Shaping a Minibinder Against an Ester Cyclase

The target is an ester cyclase from Nocardioides iriomotensis, possibly a single domain of the full protein. The site is a face of strands, flanked by loops and the beginning of a short helix, where hydrophobic patches lie among charged side chains.

Target sequence: MRRVAHHSPPSPHHLTMKGTDAMGRENEDLLHEFMAAFAAGDDGTLRRLVHADIVDHTPPPGAAPGIDGLLYAVAGYRQGFPDLRISLEKVVADGQDVVGYGRIKGTHSGSFFGQEPTGRAVDFGYIDIYRVRDGKLADAWHLEDIAGLTRQIAATGLERSA

The starting design is a helical minibinder of 87 residues: MKFINKEELKKWFEKQVEFSEINYDELAELIDLFSDNPSLLKELIEYLKKILAKGDKDFNPENREEVKKKFKEKAKEFLKKMKKKEK

In silico complex, binder last:
């Protein structure tokens, strides 16, 4: 007899192994979707993937709390790099946490958080950690390779100032 | 959106430069190495949350060398645990 239920009560002995694997894949997929929406400036998708009260533990200056702070960050990245591309090279889920690293690429053709445009191509790394709650991003921690970015643009800035 | 004082933005950007120079490459390497080790990955994730939040609050040019030393010591601890598990 086949069990047909809206959520089929899981067997305790099997659910733990299966649910963890399935949850981990869903959280990894969530991060992939999020990075694509971030790069595209797709506010509608971002609002579906992210809790309105998301907590950014490493916010850029001037960011409001919650989803508005995220959208401010998206706008800042897309202003600096209108051709923004984000790749996610490694993504790993662990319970409710999902961590990844990848590359941020583009052309520095607009102001980026106070750095005046240099016209140079950029390719720098990032590390993100998110905590997932109820299928949406709830907490964030960020580290970008800003030293790497600065080496790509700052030598041109110094030469231009001279 | 709030307007940010130019000096505040400059200081924040300089802080990001210094902190990423100390930490980024080794942290990325640790994440890659531990991706297939659930217990070490969990420990690394909790460490990352702490150091990233603390770096935003406590990091400054005057403690740069202390932060660098503590991070390198912690990274060595993680790598040592990984090599023992691989044997």
């Amino acid at each position: 007899m086949r069990r047909v239920a809206h959520h089929s009560p899981p067997s305790p002995h099997h659910l733990t192994m299966k649910g963890t694997d399935a949850m981990g894949r869903e959280n990894e997929d969530l991060l992939h979707e999020f990075m694509a929406a971030f790069a595209a400036g797709d506010d509608g998708t971002l609002r579906r993937l992210v809790h309105a009260d998301i907590v950014d533990h490493t916010p850029p200056p001037g960011a409001a709390p919650g989803i508005d702070g995220l959208l401010y960050a998206v706008a800042g990245y897309r202003q600096g790099f209108p051709d923004l591309r984000i790749s996610l090279e490694k993504v790993v889920a662990d319970g409710q946490d999902v961590v990844g690293y990848g590359r941020i690429k583009g052309t520095h053709s607009g102001s980026f958080f106070g750095q005046e445009p240099t016209g140079r191509a950029v390719d720098f790394g990032y590390i993100d950690i998110y905590r997932v709650r109820d299928g949406k991003l709830a907490d964030a921690w960020h580290l970008e390779d800003i030293a790497g970015l600065t080496r790509q643009i700052a030598a041109t800035g110094l030469e231009r100032s001279a | 959106m709030k307007f940010i004082n130019k000096e505040e933005l400059k200081k924040w950007f300089e802080k990001q430069v210094e902190f990423s120079e100390i930490n980024y490459d080794e942290l990325a390497e640790l994440i890659d190495l531990f991706s297939d080790n659930p217990s070490l990955l969990k420990e690394l994730i909790e460490y990352l949350k702490k150091i990233l939040a603390k770096g935003d609050k406590d990091f400054n040019p005057e403690n740069r060398e202390e932060v660098k030393k503590k991070f390198k010591e912690k990274a060595k601890e993680f790598l040592k645990k990984m090599k023992k598990k691989e044997k």

Every structure and outcome here comes from prediction, and none has been measured. Each trial alters the binder and is compared with the running best, which at first is the starting design.

What happens with Lys2Pro/Leu41Arg? The binder's Lys2 grazes the target's Gly62, and its Leu41, in the second helix, rests on the target's Val92. The design ranks better and becomes the running best, so both substitutions carry forward. Pro2 meets the target's Tyr72. Arg41 keeps Val92, adds Asp94, and hydrogen-bonds to Thr20 and the backbones of Lys18, Gly19 and Ala93, all on the target. Arginine's long stem and polar tip plausibly suit this mixed surface, though proline may share the credit.

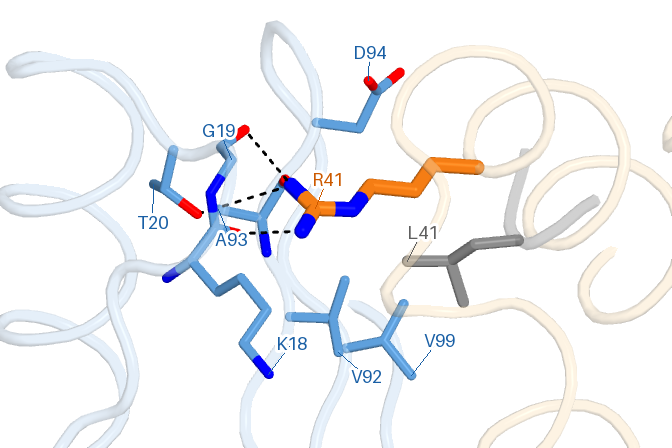
Leu41Arg is shown with target residues including Lys18, Thr20, Val92 and Asp94, with the old side chain gray, the new one orange and the target's residues blue. Each close-up shows one of several predicted models, with close polar atoms joined by dashes; the text counts only contacts that most of the models share.

How does Ile4Val/Ser39Asp fare? Ile4, in the binder's opening loop, lies against the target's Pro61, while Ser39 has no regular partner. This pair ranks worse. Val4 still reaches Pro61 and Asp39 engages nothing, so the contacts leave the decline unexplained.

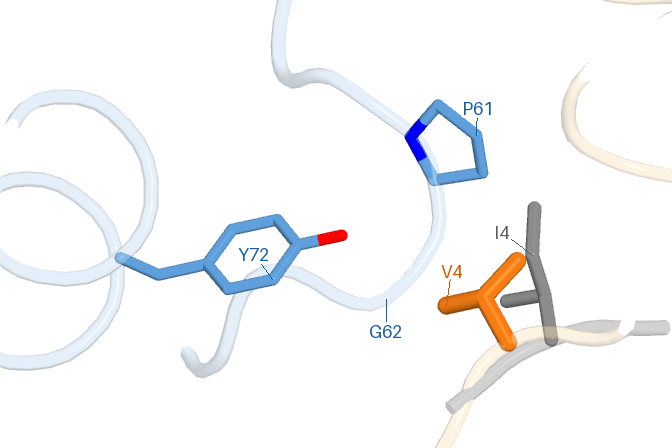
Ile4Val is shown with the target's Pro61, Gly62 and Tyr72.

And Phe19Leu/Tyr24Met/Ala75Leu? In the binder's first helix, Phe19 leans on the target's Leu143. Tyr24 lies across the target's Gly125, Tyr126, Ile127, Leu143 and Asp145 and hydrogen-bonds to the Tyr126 backbone. Ala75 is outside the interface. The result ranks far worse. Leu19 only brushes Leu143, Met24 keeps tyrosine's neighbors without its hydrogen bond, and Leu75 makes no contact. Giving up aromatic rings on the strand face probably costs both fit and polar anchoring.

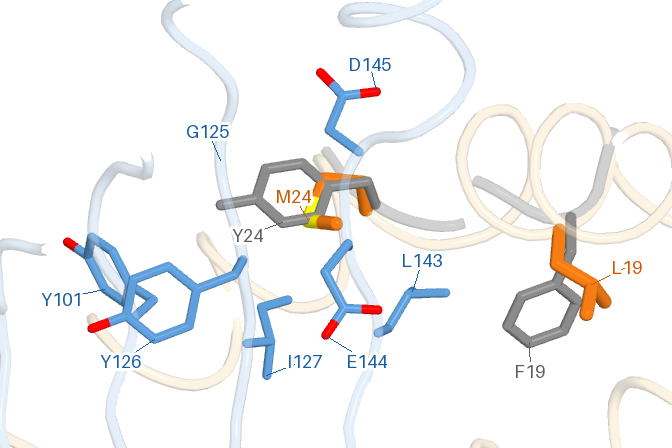
Tyr24Met and Phe19Leu are shown with target residues including Tyr126, Ile127, Leu143 and Asp145.

What about Ser20Asn/Asp36His? The binder's Ser20 sits against the target's Asp145 and hydrogen-bonds to the backbones of Ile146 and Ala147, where the target's helix begins. Asp36, in a binder loop, skims the target's Lys18 and Lys90. Together they rank far worse. Asn20 touches Leu143 and Asp145 and bonds to the Glu144 backbone instead, while His36 has no partner. A small hydroxyl can cap the exposed backbone at a helix start, and the larger amide seems unable to take its place.

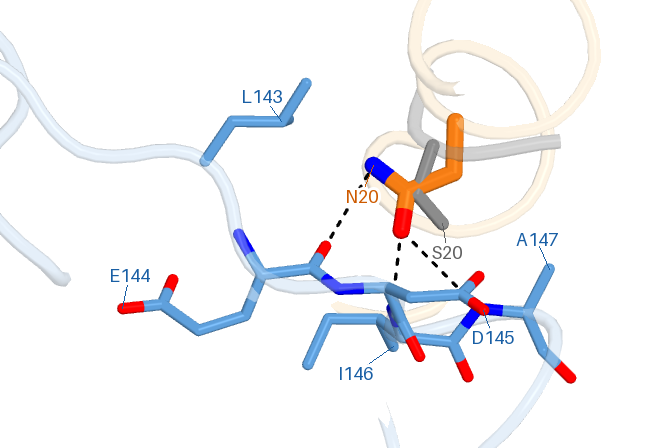
Ser20Asn is shown with the target's Leu143 through Ala147.

Where does Tyr24Asn/Glu26Gly/Glu29Arg lead? The binder's Tyr24 spans the target's strands and bonds to the Tyr126 backbone, whereas Glu26 and Glu29 make no lasting contact. It leads to a design that ranks far worse. Asn24 retains only the target's Asp145, and the other new residues engage nothing. Asparagine is probably too short to cover the patch, and glycine may also loosen the binder's helix.

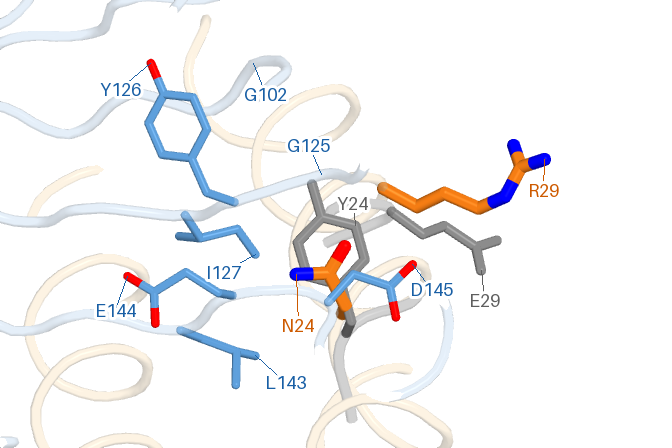
Tyr24Asn and Glu29Arg are shown with target residues including Gly125, Tyr126, Ile127 and Asp145.

What does Leu9Arg/Lys42Arg do? The binder's Leu9 rests against Phe113 and Gly114 in a target loop, and its Lys42 just reaches the target's Asp94. The ranking is worse. Arg9 keeps Phe113 but loses Gly114, while Arg42 is as marginal as the lysine was. The likely cost is a charged group replacing a hydrophobic one beside an aromatic ring.

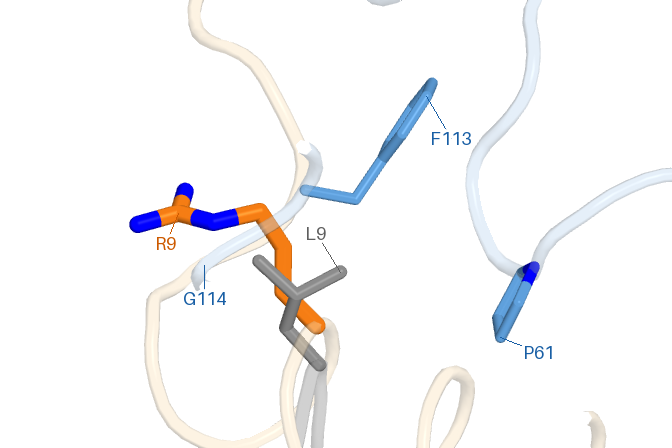
Leu9Arg is shown with the target's Pro61, Phe113 and Gly114.

How about Leu27Phe/Lys42Asp? The binder's Leu27 lightly touches the target's Ile127 and Leu143, and its Lys42 lies at the fringe of the target's Asp94. This combination ranks far worse. Phe27 settles against Leu143, and Asp42 makes a backbone hydrogen bond with Asp94, but it also brings negative charges together. The binder's Arg41 meanwhile loses its bond to the target's Lys18. Repulsion is a reasonable suspect, although the bulkier ring could contribute.

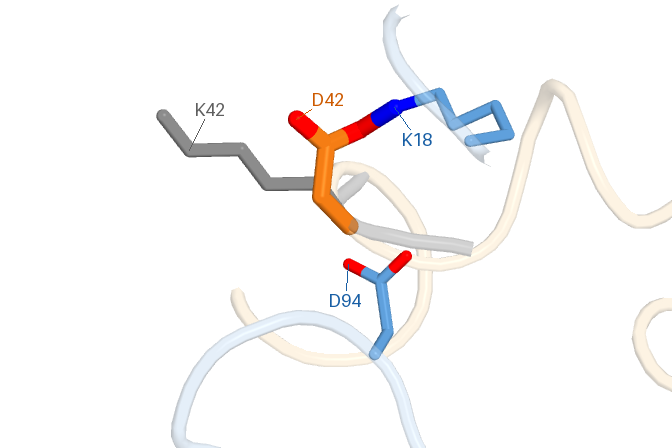
Lys42Asp is shown with the target's Lys18 and Asp94.

What comes of Arg41Leu/Ile45Tyr? The binder's Arg41 holds its hydrogen bonds around the target's Lys18 to Thr20 and Ala93, and Ile45 sits on the target's Asp97 and Val99. The outcome ranks far worse. Leu41 is left with Val92 alone. Tyr45 keeps isoleucine's partners and adds a hydrogen bond to Asp94, but the binder's Leu52 slips off the target's His142 and Leu143. This fits the first trial's suggestion that arginine is valuable, though tyrosine may also displace the helix.

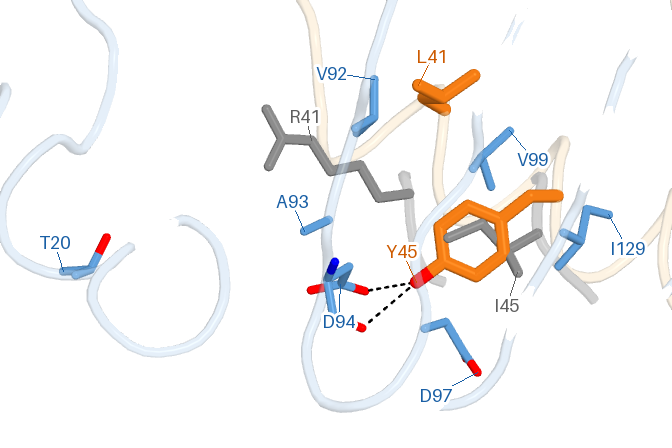
Ile45Tyr and Arg41Leu are shown with target residues including Thr20, Val92, Asp94, Asp97 and Val99.

What follows from Trp12Val/Tyr24Leu/Leu27Glu? The binder's Trp12 covers the target's Pro60, Pro61 and Phe113, its Tyr24 lies on the strands, and its Leu27 grazes the target's Ile127 and Leu143. The design ranks far worse, and its pose shifts. Val12 reaches only Pro61, Leu24 loses Tyr126 and the hydrogen bond, and Glu27 puts a charge against hydrophobic Ile127. The salt bridge from the binder's Glu21 to the target's Arg151 also disappears. The large rings probably help seat the helix, but the blame cannot be divided.

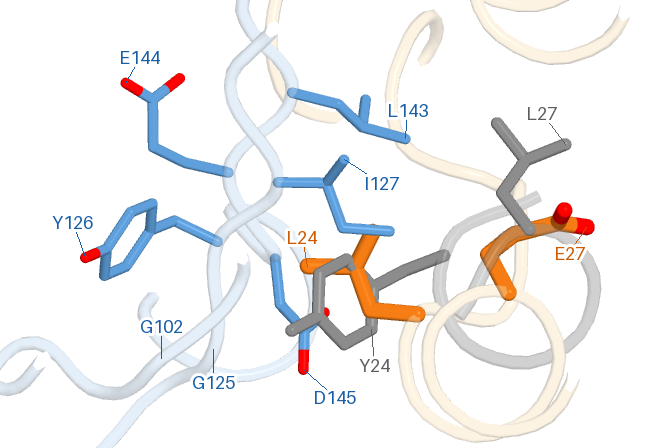
Tyr24Leu and Leu27Glu are shown with target residues including Tyr126, Ile127, Leu143 and Asp145.

How does the binder take Glu21Pro/Glu26Ser/Leu33Phe? Its Glu21 touches the target's Ala147 and forms that salt bridge with Arg151, while Glu26 and Leu33 have no consistent partners. It ranks far worse. None of the new residues holds on to the target. Proline removes the charge pair and lacks the backbone hydrogen a helix needs, so it may well distort this central stretch.

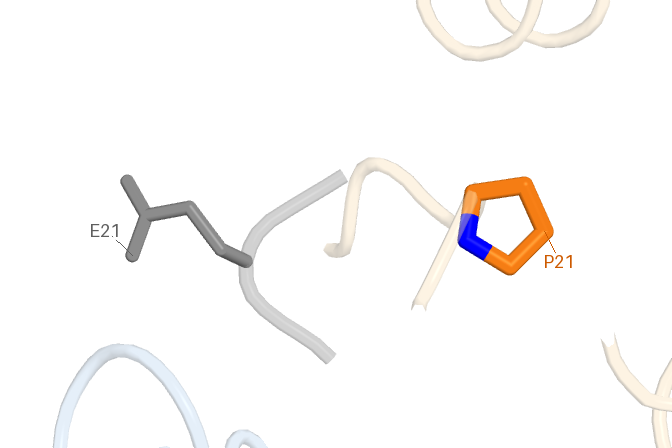
Glu21Pro is shown with the old binder laid onto the new pose, and no target residue is near enough to be drawn.

What is the effect of Val17Ile/Leu33Phe? The binder's Val17 rests on the target's Ala147, and Leu33 is clear of the target. The pair ranks worse. Ile17 keeps Ala147 and adds Thr150, Phe33 stays unengaged, and the binder's Pro2 loses the target's Tyr72. There may be little room for extra bulk against the target's helix, though Phe33 could equally be responsible.

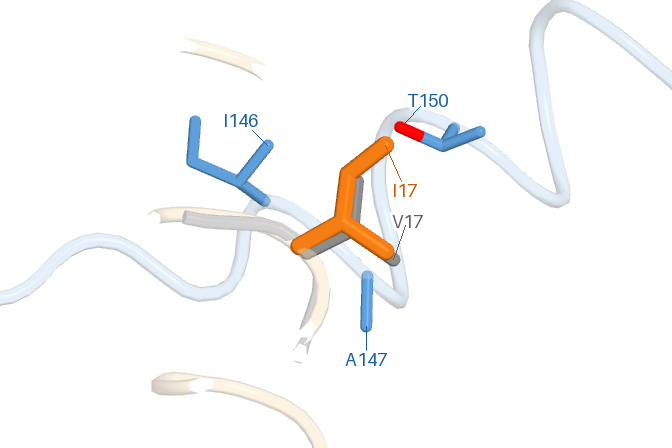
Val17Ile is shown with the target's Ile146, Ala147 and Thr150.

And Ser20Leu/Glu29Trp/Leu52Phe? The binder's Ser20 bonds to the start of the target's helix, Glu29 has no partner, and Leu52 lies along the target's Trp141, His142 and Leu143. Far worse is how this set ranks. Phe52 extends its reach to Ile127 and Ile129, but Leu20 loses serine's contacts and Trp29 finds none. The binder's Tyr24 also switches its hydrogen bond from the target's Tyr126 to Gly102. As with asparagine, losing the small hydroxyl at position 20 is a likely cause.

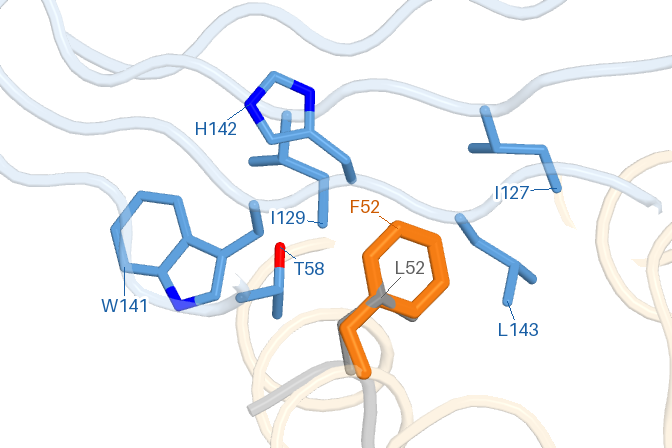
Leu52Phe is shown with target residues including Ile127, Ile129, Trp141, His142 and Leu143.

What does Leu9Ser/Phe13Trp/Lys72Tyr bring? The binder's Leu9 touches the target's Phe113 and Gly114, its Phe13 nestles among the target's Phe112, Gln115 and Ile146, and its Lys72 is away from the interface. The variant ranks far worse. Trp13 adds Leu149 and a hydrogen bond to Thr150, but Ser9 scarcely reaches Phe113, and Tyr72 on the binder engages nothing. Both replacements for Leu9 reduce hydrophobic cover of the target's loop, which may outweigh anything tryptophan adds.

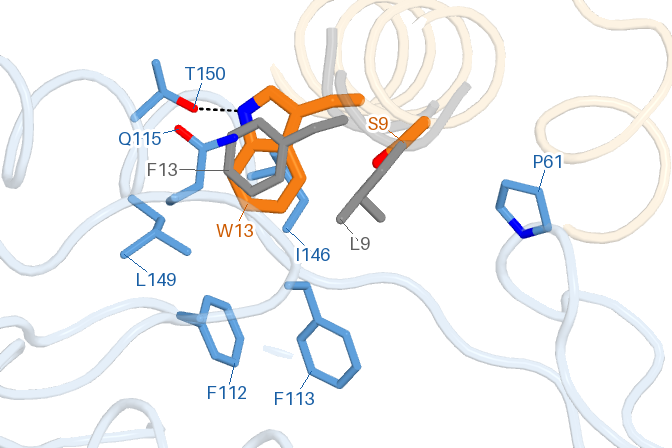
Phe13Trp and Leu9Ser are shown with target residues including Phe112, Phe113, Ile146 and Thr150.

How does Ile4Arg/Tyr24His/Glu29Asp turn out? The binder's Ile4 leans on the target's Pro61, Tyr24 bonds to the target's Tyr126 backbone, and Glu29 is unengaged. It ranks far worse. His24 preserves all of tyrosine's partners, including the hydrogen bond, while Arg4 leaves Pro61 and Asp29 touches nothing. The loss at position 4 may be responsible, or the smaller, more polar ring may fill the patch less well. Keeping the hydrogen bond does not by itself protect the ranking.

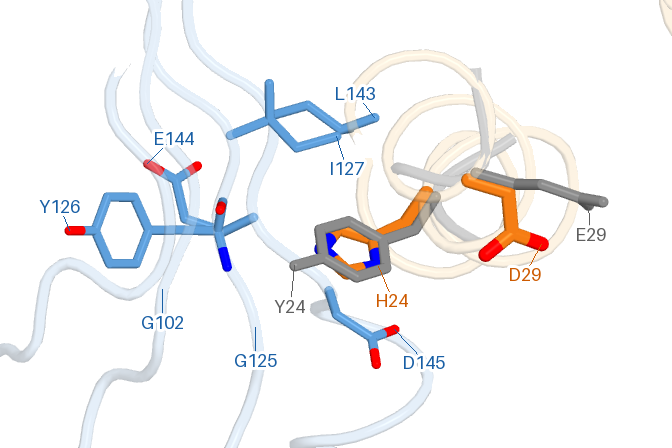
Tyr24His and Glu29Asp are shown with target residues including Tyr126, Ile127, Leu143 and Asp145.

What happens with Val17Ala/Ala28Val/Lys54Glu? The binder's Val17 touches the target's Ala147, Ala28 only skims the target's Tyr101 and Ile127, and Lys54 has no partner. This design ranks better and becomes the running best. Ala17 now meets Ile146, Val28 fits against Tyr101 and Ile127, and Glu54 stays free. The salt bridge to the target's Lys90 passes from the binder's Asp32 to Asp36. Less bulk at position 17 and more at 28 may let the helix lie more snugly, which agrees with the Ile17 result, though no substitution is tested alone.

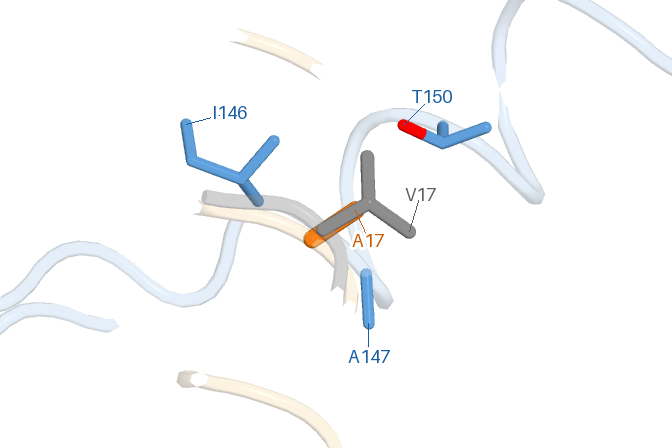
Val17Ala is shown with the target's Ile146, Ala147 and Thr150.

That design is the overall best, carrying Lys2Pro/Val17Ala/Ala28Val/Leu41Arg/Lys54Glu. It ranks far better than the start, and its interface is predicted with confidence.

Final sequence: MPFINKEELKKWFEKQAEFSEINYDELVELIDLFSDNPSLRKELIEYLKKILAEGDKDFNPENREEVKKKFKEKAKEFLKKMKKKEK

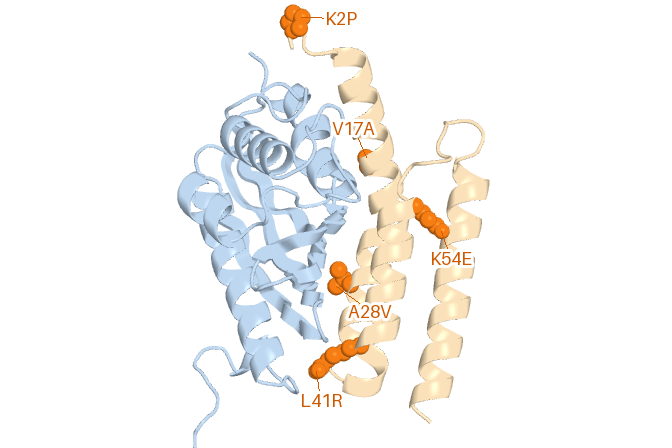
The whole final complex is shown with the target pale blue, the binder pale orange and the side chains that differ from the start as orange spheres.

What, then, does this target want? Bearing in mind that substitutions always came in groups, the predictions favor a first helix with hydrophobic Leu9, Trp12 and Phe13 against the target's loops around Pro61 and Phe113. They favor a small residue at binder position 17, Ser20 bonding to the start of the target's helix, and Glu21 paired with the target's Arg151. Over the strands, the binder's Phe19 and Tyr24 supply rings, Val28 and Ile31 cover the target's Tyr101 and Ile127, and Asp32 and Asp36 offer acidic partners near its Tyr101 and Lys90.

On the second helix, the predictions favor Arg41 reaching the target's Lys18 backbone and Asp94. The binder's Ile45, Leu48 and Leu52 line the strands, and its Lys49 pairs with the target's Asp97. They disfavor designs that replace Tyr24, enlarge Ser20, make positions 4 or 9 polar, put proline within the first helix, or set an acid at position 42 beside the target's Asp94. Larger side chains that gain contacts do not make up for such changes.